Client: The target is small ribosomal subunit protein uS9: MKPLVQTTGRRKSAIARVRFRAGEGKITVNGRTVEDYFPNDTHRMILTEPLRVAEAADRYDIDATMDGGGPTGQAGAMRLGIARGLAELDPEDRAALKQAGFLTRDARAKESKKYGLKKARKAPQYSKR

The starting minibinder is: SEEEERDERAVDRLSKRIARRRVIRAIRRGERSGEPLSAEQYAAKFERIYREVRAFFLGRLAQ

Consultant: Every structure and outcome here comes from a prediction model, with no binding measurements behind it.

Client: The first trial changes the binder from R to N at position 21. What happens?

Consultant: R21, in helix 1, forms salt bridges with target E55, D90 and D93, but lies near the target's positive R59. The edit is predicted to be neutral, so the starting design remains the baseline, the best design so far. N21 only grazes E55. Lost attraction and relieved repulsion may roughly cancel.

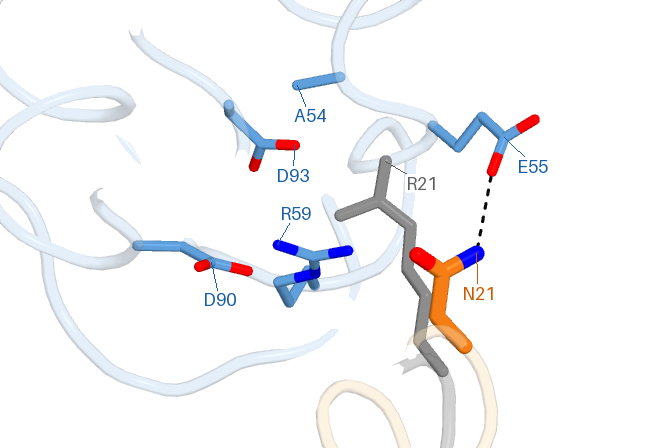
R to N at position 21, with the old side chain gray, the new one orange, and target E55, R59, D90 and D93 blue. Each close-up shows one of several predicted models, with close polar atoms joined by dashes; the discussion ignores those that don't recur across predictions.

Client: What about L to D at position 61?

Consultant: L61, in helix 2, rests against target K2 and L4. Predicted affinity decreases sharply, and the binder cannot be placed reliably. A charged aspartate is probably a poor substitute for leucine against these hydrocarbon surfaces.

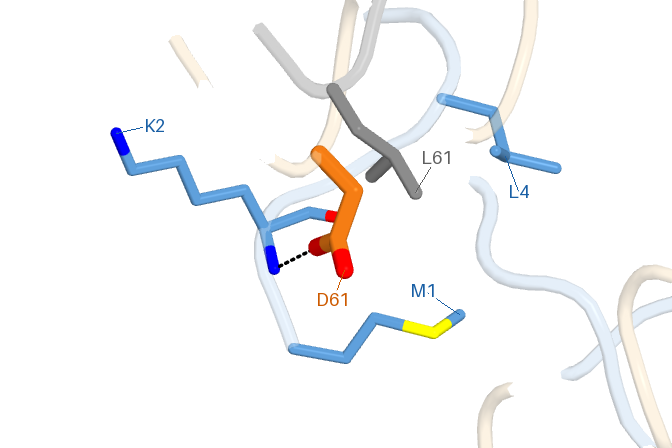
L to D at position 61, with target M1, K2 and L4.

Client: And L to P at position 14 with R to P at position 60?

Consultant: L14, in helix 1, contacts target A22, R59 and Y60. R60, in helix 2, lies against target L4 and E88, hydrogen bonding to the former's backbone and forming a salt bridge with the latter. The variant is predicted to bind far worse. No dependable pose emerges. Proline removes those side chains and may disrupt both helices, though the two effects cannot be separated.

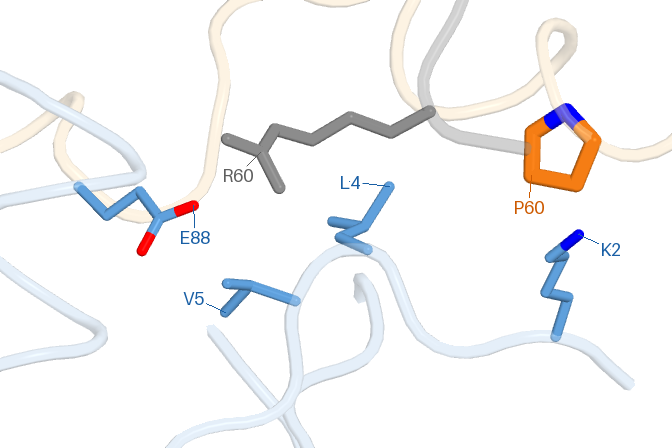
R to P at position 60, overlaid on the baseline pose, with target K2, L4, V5 and E88.

Client: What does E to M at position 3 do?

Consultant: E3, early in helix 1, just brushes target M1. Predicted affinity is essentially unchanged. M3 finds no lasting partner, suggesting this position contributes little.

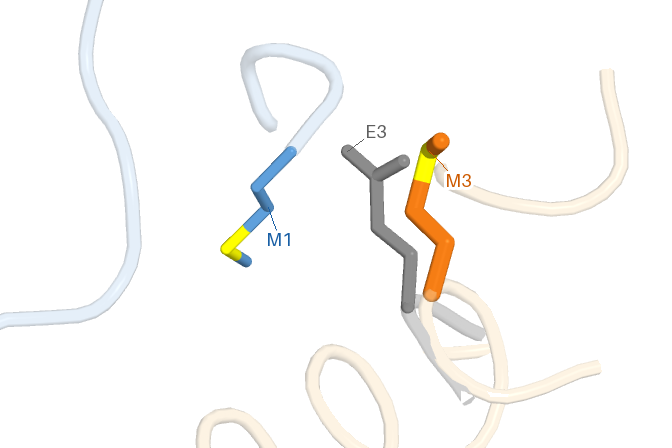
E to M at position 3, with target M1.

Client: How about R to N at position 22?

Consultant: R22, in helix 1, forms salt bridges with target D90 and E92 and leans on E92. The edit is predicted to diminish binding greatly, leaving the pose uncertain. Short, neutral asparagine probably lacks the reach and charge this acidic patch favors.

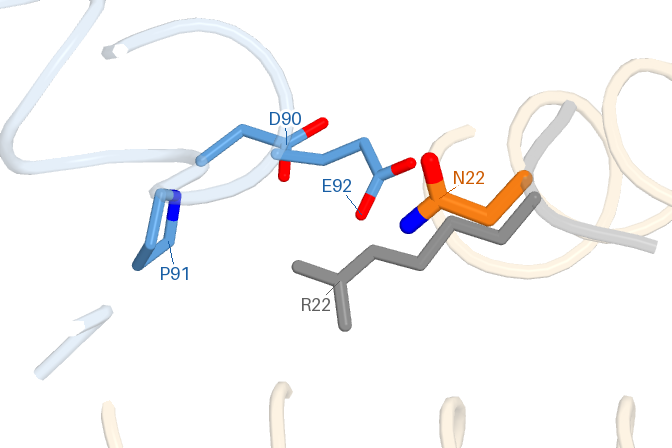
R to N at position 22, with target D90, P91 and E92.

Client: And I to T at position 18?

Consultant: I18, in helix 1, sits against target R59. This edit is predicted to boost binding greatly, and it enters the baseline. T18 hydrogen bonds to R59, so the likely gain is a small polar partner for an arginine that previously met only hydrocarbon here.

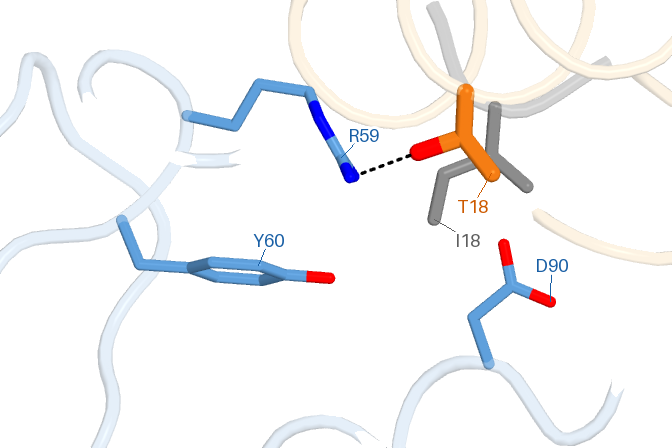
I to T at position 18, with target R59, Y60 and D90.

Client: What follows from R to A at position 13?

Consultant: In this baseline, R13 of helix 1 makes a salt bridge with target E24. The variant is predicted to bind much worse. A13 has no stable target contact, which points to the lost charge pair as the cause.

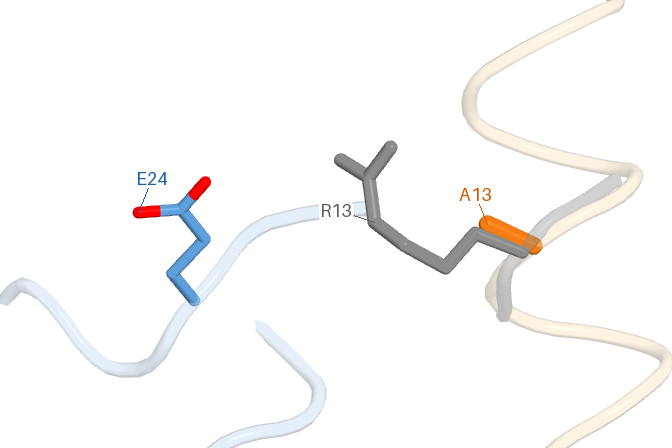
R to A at position 13, with target E24.

Client: What about Q to W at position 63?

Consultant: Q63, at the binder's tail, makes only glancing contact with target K2. The edit is predicted to be deleterious. W63 touches K2 just as lightly, so the contacts do not explain the decline.

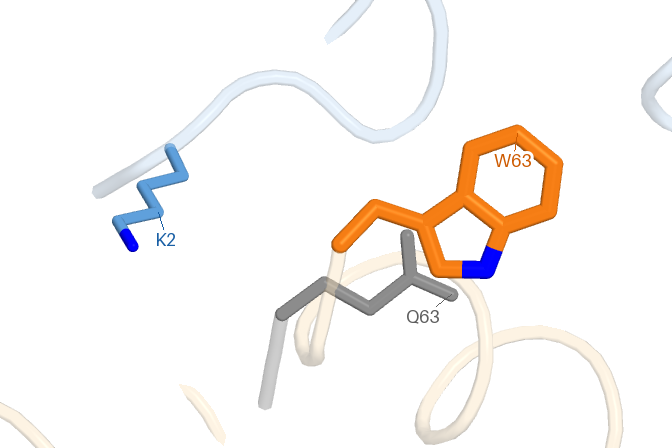
Q to W at position 63, with target K2.

Client: How does L to D at position 61 fare on the baseline carrying T18?

Consultant: L61 still lies against target K2 and L4. Predicted affinity decreases, though less steeply than before. D61 skims K2 and loses L4, supporting the idea that this position needs a nonpolar side chain.

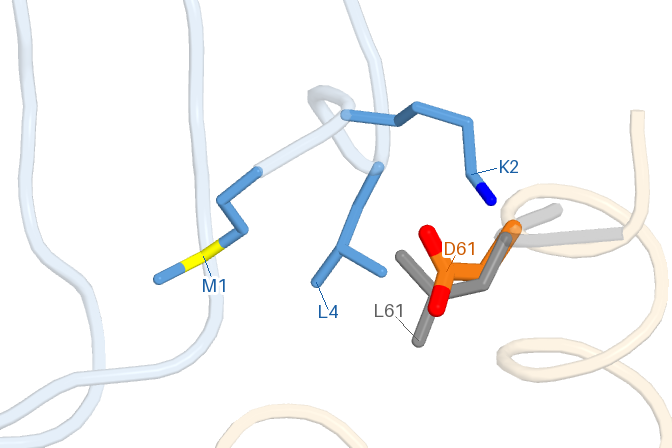
L to D at position 61 in the T18 binder, with target M1, K2 and L4.

Client: And L to M at position 61?

Consultant: The same leucine contacts, with target K2 and L4, are at stake. The variant is predicted to bind about equally well, so leucine stays. M61 meets target M1 and L4, while binder R22 gains a salt bridge to target E92. Keeping hydrophobic contact with L4 seems to be enough.

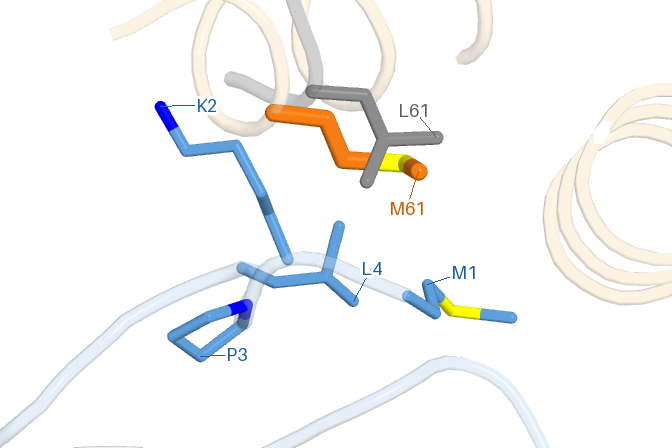
L to M at position 61, with target M1, K2, P3 and L4.

Client: What comes of R to Q at position 21?

Consultant: Here R21 lies against target E55 and the like-charged R59, with salt bridges to D90 and D93. The edit is predicted to be neutral and is not kept. Q21 contacts E55 and hydrogen bonds to it. Binder R22 gains a salt bridge to target E92, while binder R25 trades its own for a hydrogen bond to the backbone of target A54. Binder R17 loses its packing and salt bridge with target D58. These shifts plausibly offset one another.

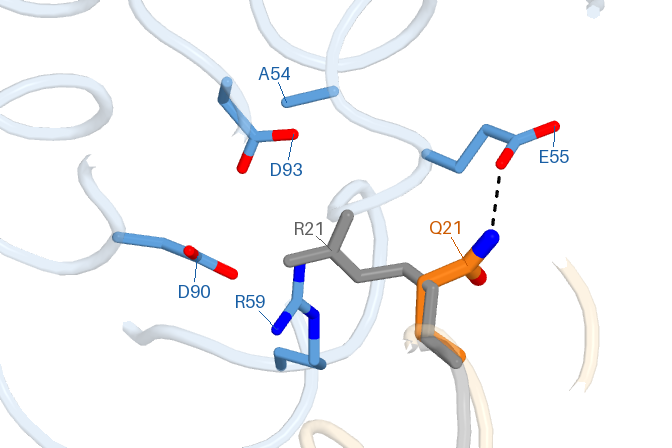
R to Q at position 21, with target A54, E55, R59, D90 and D93.

Client: What about R to M at position 22 plus A to L at position 62?

Consultant: R22 pairs with target D90 and rests on E92, while A62, in helix 2, has no consistent target contact. Together the edits are predicted to diminish binding severely. M22 hardly reaches either acid, and L62 remains unengaged. The lost charge is the likelier cause, although this trial does not isolate it.

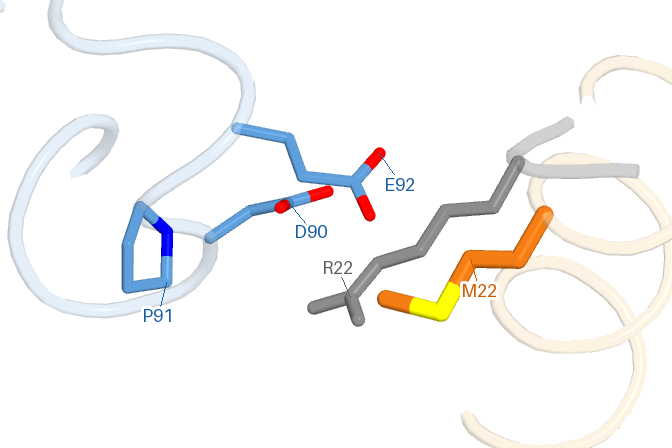
R to M at position 22, with target D90, P91 and E92.

Client: And T to W at position 18?

Consultant: T18 holds the hydrogen bond to target R59. Predicted affinity decreases steeply, with no trustworthy pose to inspect. Tryptophan removes the hydroxyl and is probably too bulky for this spot.

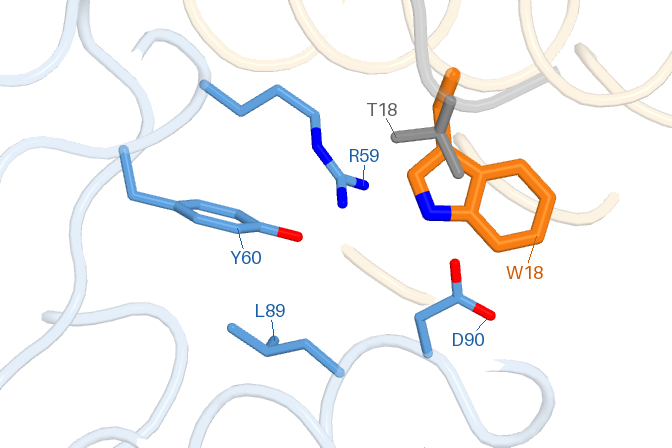
T to W at position 18, with target R59, Y60, L89 and D90.

Client: How do R to H at position 17 and R to H at position 22 fare together?

Consultant: R17, in helix 1, lies along target D58 and R59, making a salt bridge to D58 and a hydrogen bond to its backbone. R22 pairs with target D90 and contacts E92. The combination is predicted to bind worse. H17 retains only R59, while H22 touches D90 and E92 and hydrogen bonds to D90. Histidine is shorter and mostly uncharged, so either lost salt bridge could be responsible.

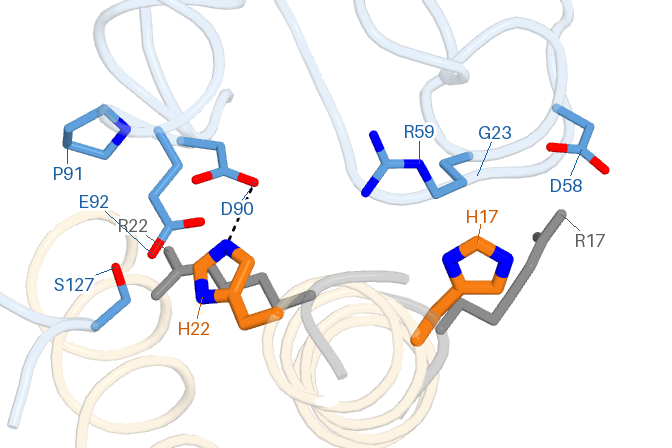
R to H at positions 17 and 22, with target D58, R59, D90 and E92.

Client: What does R to V at position 21 do?

Consultant: R21 still bridges to target D90 and D93 while touching E55 and R59. The edit is predicted to be beneficial and joins the baseline. V21 nestles against E55. Binder R22 and R25 shift as they do with glutamine, but binder R17 keeps its hold on target D58. Asparagine and glutamine also remove the repulsion from R59, so valine's advantage may lie in compact packing that spares its neighbor's contacts.

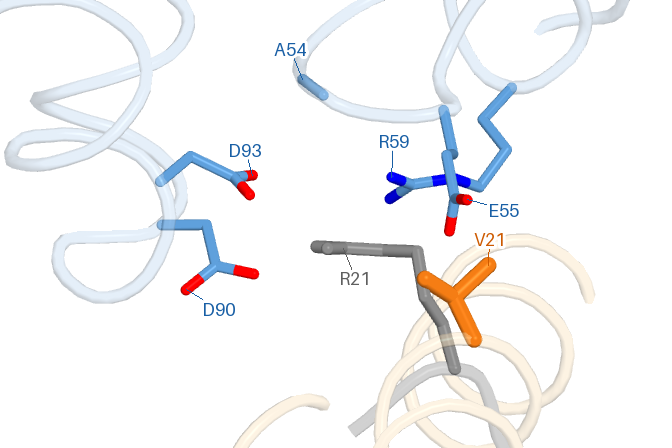
R to V at position 21, with target A54, E55, R59, D90 and D93.

Client: And R to N at position 60?

Consultant: R60 contacts target L4 and E88, with a hydrogen bond to the L4 backbone and a salt bridge to E88. Predicted affinity holds steady, and the baseline keeps arginine. N60 preserves both interactions with L4 but loses E88, suggesting that this salt bridge is dispensable.

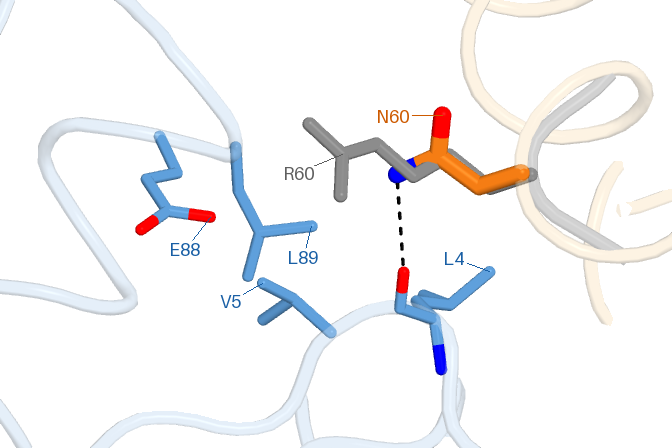
R to N at position 60, with target L4, V5, E88 and L89.

Client: What about R to K at position 22 with V to R at position 53?

Consultant: R22 now bridges to target D90 and E92, while V53, in helix 2, has no regular target partner. Predicted affinity increases, and both edits are carried forward. K22 keeps both bridges, and R53 hydrogen bonds to the backbone of target L89. Binder R25 regains target E92, although binder R17 and F57 lose packing against target D58 and L89, respectively. The added polar contacts may outweigh those losses, but neither edit can be credited alone.

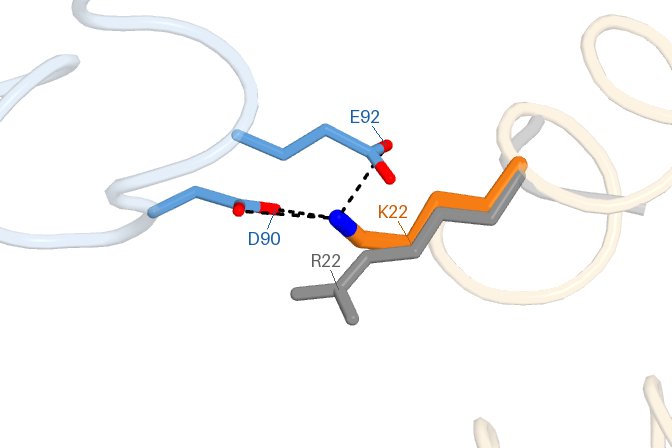
R to K at position 22, with target D90 and E92.

Client: And L to K at position 14?

Consultant: L14 is tucked against target A22, R59 and Y60. The edit is predicted to be strongly deleterious, and the binder has no convincing placement. Lysine probably spoils a hydrophobic contact while bringing positive charge close to R59.

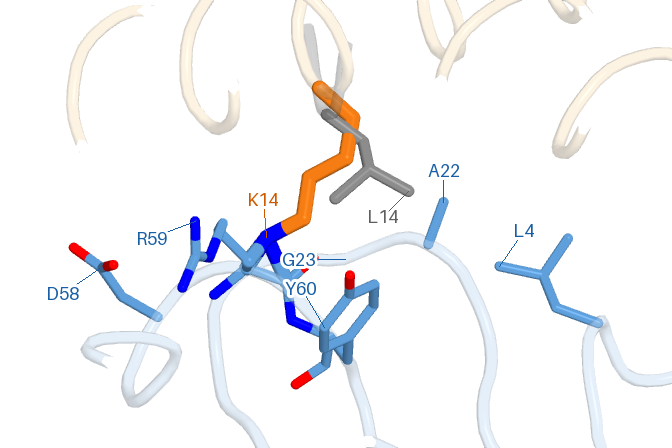
L to K at position 14, with target A22, R59 and Y60.

Client: Which design ranks best overall, and what does this target want?

Consultant: The best design is: SEEEERDERAVDRLSKRTARVKVIRAIRRGERSGEPLSAEQYAAKFERIYRERRAFFLGRLAQ

It carries I to T at position 18, R to V at position 21, R to K at position 22 and V to R at position 53. It is predicted to bind far better than the start, with a confidently modelled interface.

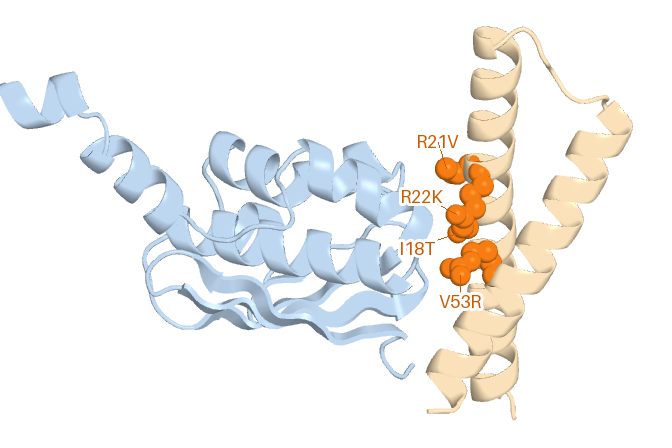
The whole final complex, with the target pale blue, the binder pale orange, and side chains that differ from the start as orange spheres.

Consultant: The predictions favor long, positive side chains where helix 1 faces the target's acids: arginine at 13 for E24, and lysine or arginine at 22 for D90 and E92. Binder R17 and R25 add polar contacts, though neither is edited alone. Around target R59, the preference is for uncharged residues: leucine at 14, a small hydrogen-bonding threonine at 18, and compact valine at 21.

On helix 2, the predictions favor leucine or methionine at 61 against target L4, and arginine or asparagine at 60 to bond with its backbone. Binder F56 and F57 cover target L89 and L4, and arginine at 53 may help. They argue against removing the positive charge at 13 or 22, placing lysine at 14 or aspartate at 61, putting tryptophan at 18 or 63, and introducing prolines together at 14 and 60.